# Fitting a helical minibinder to a bacterial SCP domain

The site on this target, a bacterial SCP orthologue domain-containing protein from Actinomycetota, mixes hydrocarbon side chains with hydroxyl groups, charges and exposed loop backbone. A binder has to cover the greasy patches while compensating any polar group it takes away from water.

Target sequence: MILSYEHNLEISKTTEQVAVKYCLQLLHEKVPGNSVEVRIPPHAAVQVIEGIKHKRGTPPAVIEMDAKTWIHLAIGKTTWVTAKSKGLISASGERADLSTVLPLLSAQDLG

Starting minibinder, 66 residues: MTEKEFEEKLKKMLEEAKKSPEFESMKGKAAVFLLEGAEENPELLKLTDKVDEFLIEAKEKKLKNQ

Co-folded model of the target and the binder:
């Protein structure tokens, strides 16, 4: 017998994607720009943080993490430092640090 | 917050999303609210189906109103 799937309580991928995109939209509105790419595969990616006056050859910064980590950062259930220390965030580049702009939602915003 | 109170607040958020011209943003807020609640009570993930049903139903209504 092949073990197929467990029927544990899990968030649907549609609901997860909608939440991820919403939080990425909040981030983009807070710090618009094109100098850092934040990727939350497989759901979405956005570019944020205003670029400095162009400097040819400067590599773009990339931040990548899973959806759970991203949502927890956005609502303040974890911190940037904690998530990075646990290896949950892949960040490369000088500007790949969102610690000063997180969280994106307060308890007041959600309810 | 009790599960009943949580469900009522989630329903209210979803109803407001149906009325909003910013539907995508409002449904995102409801989805985040569910995920936040699930950290405190994993049984609330049962409500994921309600969010999914709402997303399907609201999309169909929007098409009909066009």
């Amino acid at each position: 017998m092949i073990l197929s799937y467990e029927h544990n309580l899990e968030i649907s991928k549609t609901t997860e994607q909608v939440a991820v995109k919403y939080c990425l939209q909040l981030l983009h509105e807070k710090v618009p720009g094109n100098s850092v790419e934040v990727r939350i595969p497989p759901h979405a990616a956005v570019q944020v943080i205003e670029g400095i006056k162009h400097k040819r050859g400067t590599p773009p910064a990339v931040i990548e993490m899973d959806a759970k980590t991203w949502i927890h950062l956005a609502i303040g259930k974890t911190t940037w430092v904690t998530a990075k220390s646990k290896g949950l965030i892949s960040a490369s580049g000088e500007r790949a640090d969102l610690s000063t702009v997180l969280p994106l939602l307060s308890a007041q915003d959600l309810g | 917050m009790t599960e009943k109170e949580f469900e009522e607040k989630l329903k209210k958020m979803l109803e407001e999303a149906k009325k909003s011209p910013e539907f995508e943003s409002m449904k995102g807020k409801a989805a985040v609210f569910l995920l936040e609640g699930a950290e405190e009570n994993p049984e609330l993930l049962k409500l994921t189906d309600k969010v999914d049903e709402f997303l399907i139903e609201a999309k169909e209504k929007k098409l009909k109103n066009q």

All structures and outcomes here come from computer prediction, not from laboratory measurement.

At the start, binder helix 2 lies against target Ala19, Tyr22, His72 and Leu110, while helix 3 reaches target Ile11 and Thr15. Each variant is built on and compared with the reference, the best design so far.

## 1. K27L + L35I + T48Q

With K27L + L35I + T48Q, computed binding goes up sharply. Binder Ile35 packs against target Ile11 and Ile71, whereas leucine only grazes the surface. Binder Gln48 keeps threonine's contact with target Ile11, adds packing on Ser12 and Thr15, and hydrogen-bonds to Ser12 and the Glu10 backbone. Binder residue 27 skims target Val18 either way. The credit cannot be divided, and all three replacements enter the reference.

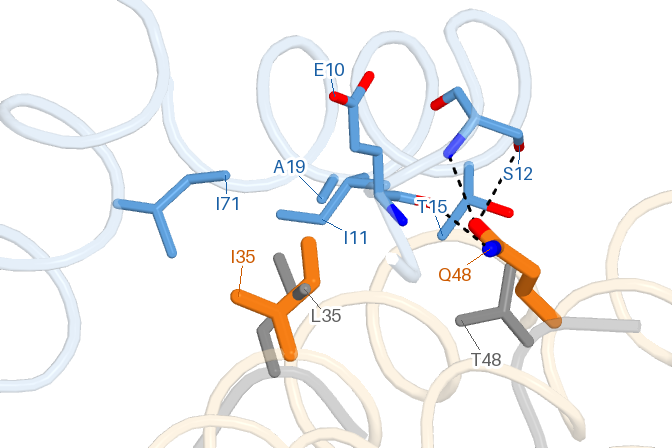
T48Q and L35I, with old side chains in gray, new ones in orange, and target residues including Ile11, Ser12 and Ile71 in blue. Throughout, dashed lines are the polar contacts of just the one model drawn; a bond that most other predictions lack is treated as absent in the text.

## 2. E36V

E36V leaves computed binding about level. In binder helix 2, glutamate touches target Ile75 and Leu110, while valine reaches only Ile75. The negative charge seems dispensable, but the reference keeps Glu36.

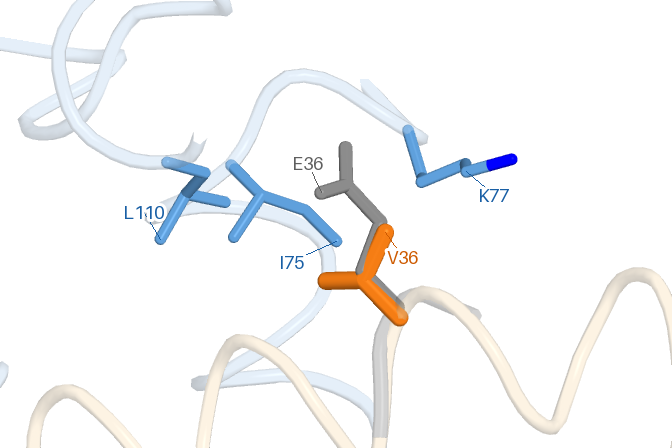
E36V with target Ile75, Lys77 and Leu110.

## 3. M13W

M13W is predicted to impair binding. Met13, in binder helix 1, has no consistent target contact, whereas tryptophan reaches target Leu110. An added contact need not be a gain: the bulky ring may disturb the binder's own packing. Met13 stays.

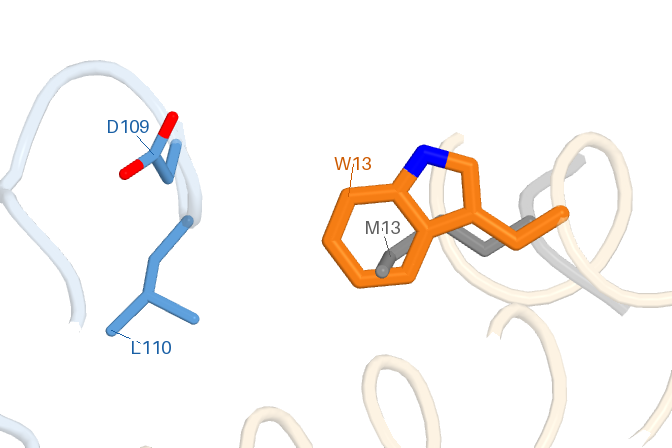
M13W with target Asp109 and Leu110.

## 4. M13W + K29I + P42F

M13W + K29I + P42F comes out far behind in the prediction and is dropped. In the reference, binder Lys29 rests on target Tyr22 and Leu110, and binder Pro42 brushes target Leu9. The variant cannot be placed reliably on the target, so its contacts cannot identify a culprit.

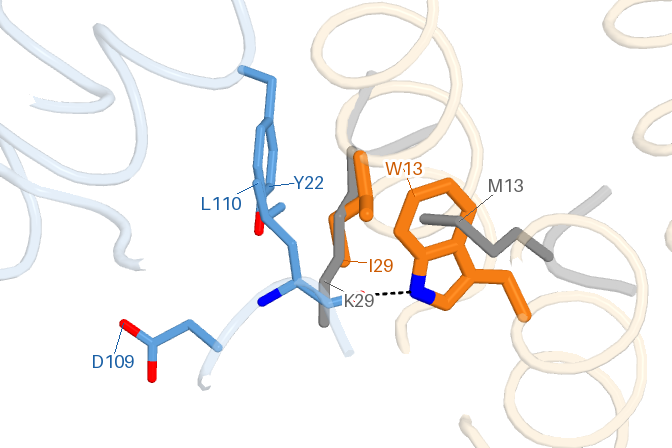
K29I and M13W with target Tyr22, Asp109 and Leu110.

## 5. G28M + A31L

With G28M + A31L, computed binding goes down steeply. In binder helix 2, Gly28 lies close to target Val18, Ala19 and Tyr22, and Ala31 fits against target Thr15 and Ala19. No dependable complex emerges with the larger side chains, which probably hold the helices apart. Neither is kept.

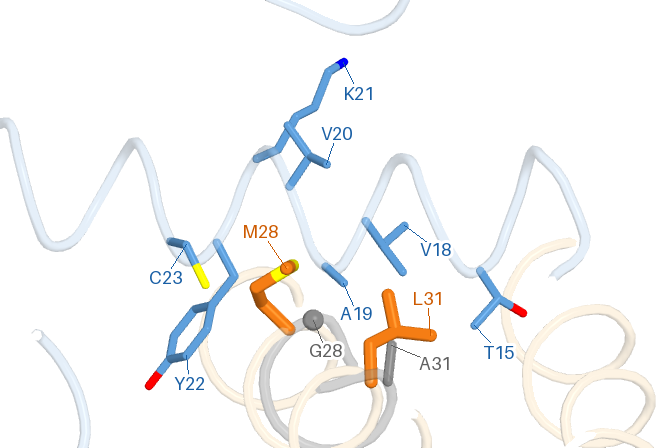
G28M and A31L laid onto the earlier design's pose, near target Thr15, Val18, Ala19 and Tyr22.

## 6. Q48H

Q48H is predicted to improve binding. In binder helix 3, histidine retains the packing on target Ile11, Ser12 and Thr15 and the bond to the Ser12 backbone. It trades glutamine's other hydrogen bonds for a bond to Thr15. Its less flexible side chain may be easier to settle against this loop. His48 joins the reference.

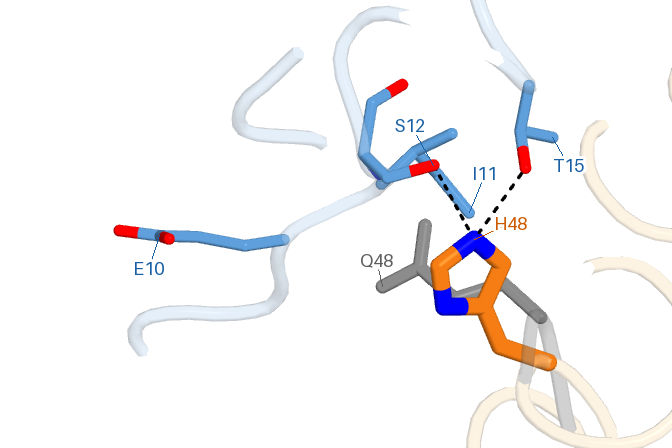
Q48H with target Glu10, Ile11, Ser12 and Thr15.

## 7. E43F

E43F comes out behind in the prediction. Neither side chain at this position in binder helix 3 contacts the target consistently. Elsewhere, binder His48 loses its hydrogen bonds to the target and binder Lys29 leaves target Leu110, suggesting an indirect effect. The reference is unchanged.

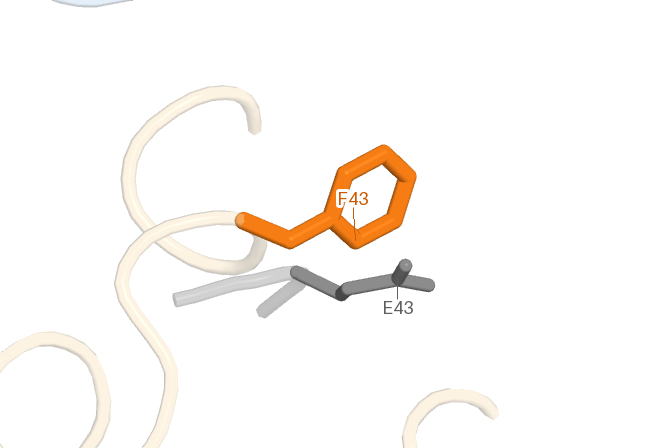
E43F, with no target residue near enough to draw.

## 8. H48V

With H48V, computed binding goes up. Binder Val48 still packs against target Ile11 and Ser12 but gives up histidine's hydrogen bonds, while binder Ala31 picks up contact with target Thr15. Interface hydrogen bonds must repay the cost of shedding water, so a compact nonpolar fit may be worth more here. Val48 is carried forward.

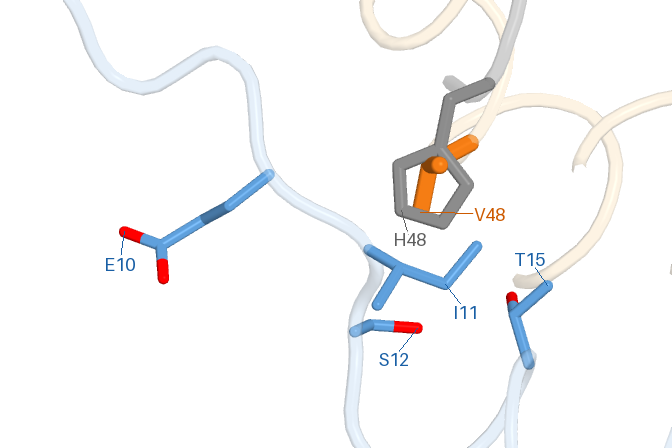
H48V with target Glu10, Ile11, Ser12 and Thr15.

## 9. L27Q

L27Q is predicted to impair binding severely. Both side chains only graze target Val18, so the contacts do not explain the loss. Leucine may stabilize binder helix 2 or shield the edge of the interface, and it stays.

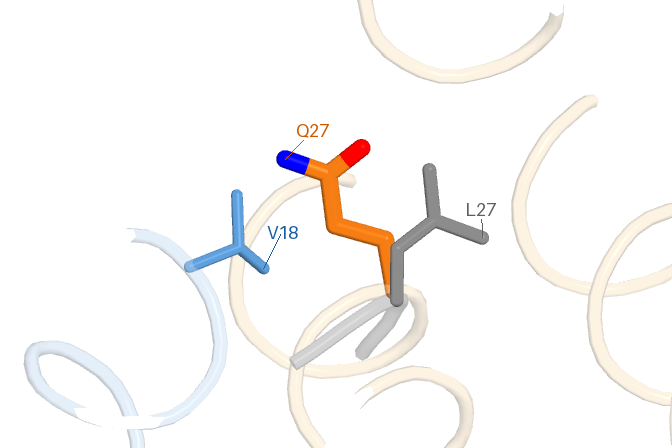
L27Q with target Val18.

## 10. K29A

K29A sends computed binding far down and is set aside. Like lysine, binder Ala29 touches target Tyr22, but it lacks the length and charge. In the starting design, Lys29 hydrogen-bonds to the backbone of target Asp109, so attraction to that acidic end of the target may matter.

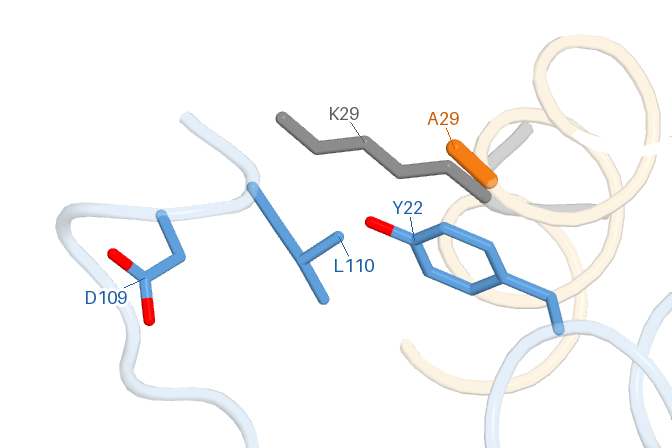
K29A with target Tyr22, Asp109 and Leu110.

## 11. G28Q

G28Q falls far behind in the prediction, with no reliable placement of the binder. Binder Gly28 faces target Val18, Ala19 and Tyr22. This lone replacement suggests that the gap has little room for a long side chain, even a polar one. Glycine remains.

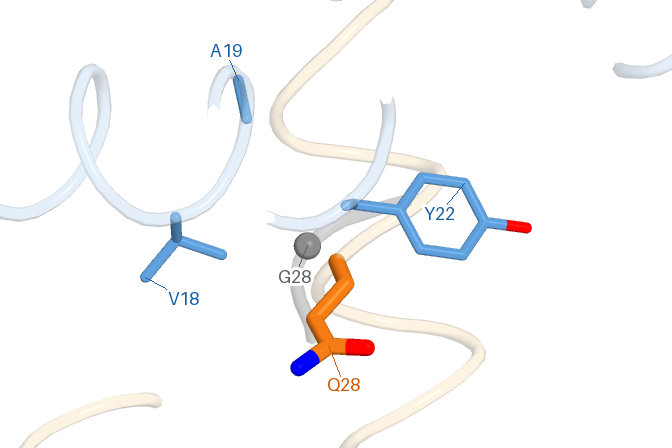
G28Q with target Val18, Ala19 and Tyr22.

## 12. K29M + L45F + K59H

With K29M + L45F + K59H, computed binding goes down by a wide margin, and the binder shifts on the target. Binder Met29 still meets target Tyr22. In helix 3, Phe45 keeps target Leu9 but loses leucine's contacts with Glu10 and Ile11, while binder His59 newly reaches target Thr14 and Val18. Their effects cannot be separated here, and none is kept.

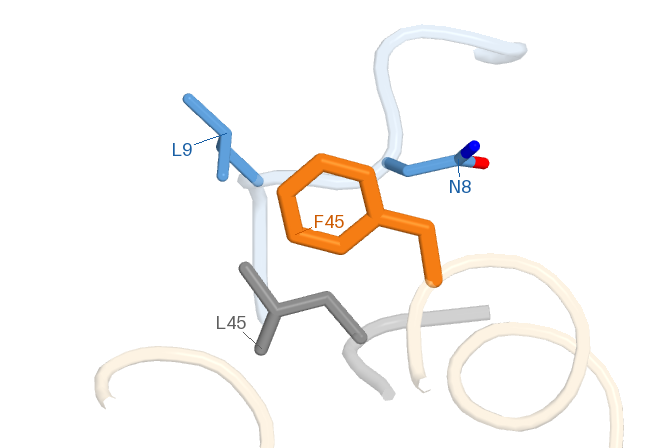
L45F near target Asn8 and Leu9, with the old binder laid onto the new pose.

## 13. K29M

K29M alone is predicted to impair binding greatly, so it could account for the previous loss. Methionine is nearly as long as lysine and preserves the contact with target Tyr22. The contacts offer no explanation, but alanine and methionine both remove a positive charge, the likeliest missing ingredient. Binder Lys29 stays.

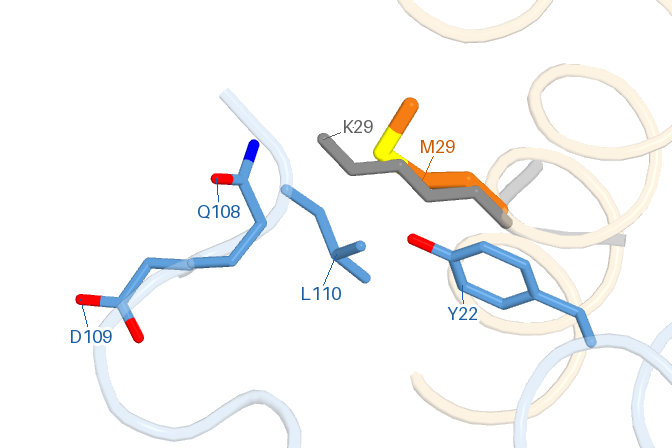
K29M with target Tyr22, Gln108, Asp109 and Leu110.

## 14. G28Y + K29M

G28Y + K29M comes out far behind in the prediction and is discarded. No trustworthy complex is obtained. A tyrosine at binder position 28 would probably crowd target Val18, Ala19 and Tyr22, although K29M is already damaging by itself.

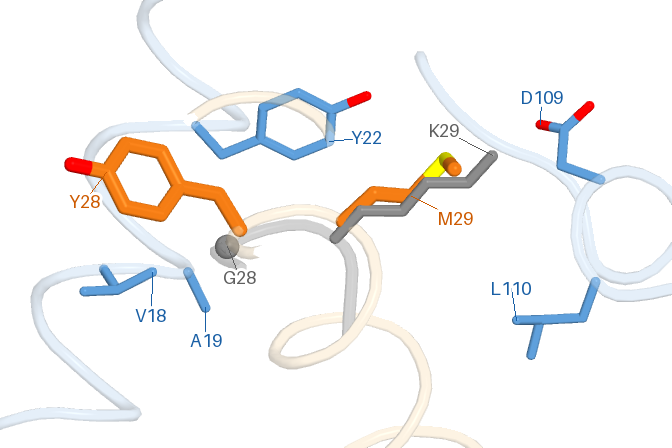
K29M and G28Y with target Val18, Ala19, Tyr22, Asp109 and Leu110.

## 15. E43F + L55V

E43F + L55V comes out ahead in the prediction and becomes the reference. Binder residue 43 only brushes target Leu9, before and after. Binder Val55 keeps leucine's contacts with target Thr14 and Val18, while binder Asp52 gains packing on Thr14 and a bond to the Thr15 backbone. The shorter valine may let helix 3 sit closer. However, E43F was tested alone only with His48 present, so neither replacement can take sole credit.

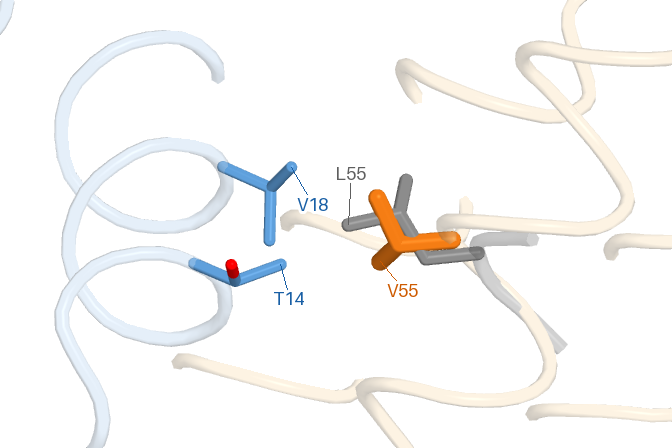
L55V with target Thr14 and Val18.

## 16. E39K + D52Q

With E39K + D52Q, computed binding goes down heavily, and the binder's placement becomes uncertain. In the reference, binder Glu39 hydrogen-bonds to target His72, and binder Asp52 to target Ser12 and Thr15. Reversing the first charge or lengthening and neutralizing the second side chain could break these bonds. Neither replacement is kept.

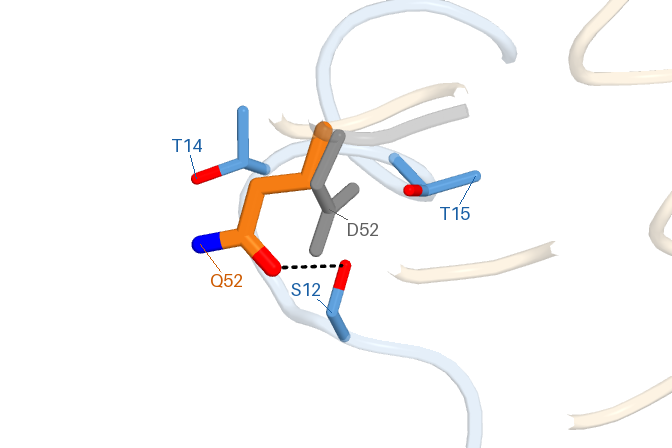
D52Q with target Ser12, Thr14 and Thr15.

## What this target wants from a binder

The best design is variant 15, which carries K27L + L35I + E43F + T48V + L55V and is predicted to bind far better than the start.

Final sequence: MTEKEFEEKLKKMLEEAKKSPEFESMLGKAAVFLIEGAEENPFLLKLVDKVDEFVIEAKEKKLKNQ

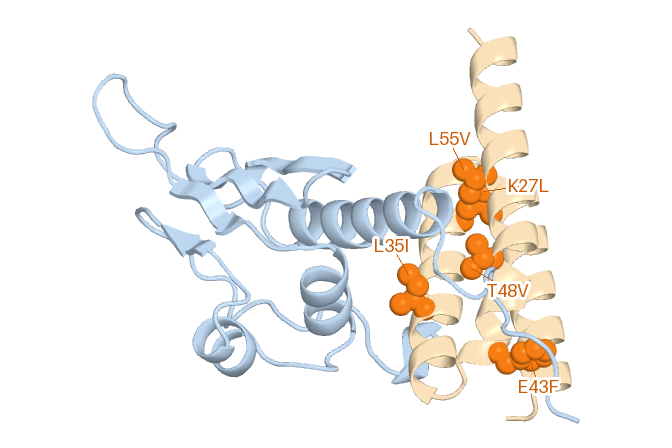
The final complex, with the target in pale blue, the binder in pale orange, and side chains that differ from the start as orange spheres.

On binder helix 2, the predictions favor small residues facing target Ala19: glycine at 28 and, less certainly, alanine at 31. They also favor lysine at 29 beside target Tyr22, and leucine over glutamine at 27 despite its slight contact. Binder Val32 and Phe33 cover target Leu110, and binder Ile35 bridges target Ile11 and Ile71. Position 36 accepts glutamate or valine.

On helix 3, they favor compact nonpolar side chains. Valine outranks histidine and glutamine at 48, against target Ile11, and the best design sets Val55 against target Thr14 and Val18 and Leu45 against the loop at target Leu9. Binder Ser25, Glu39 and Asp52 supply the modelled hydrogen bonds, though none is tested alone.

The predictions argue against bulk at binder position 28, tryptophan at 13, an uncharged residue at 29, and replacing the acids at 39 and 52 together. Overall, they favor a close fit over simply adding contacts.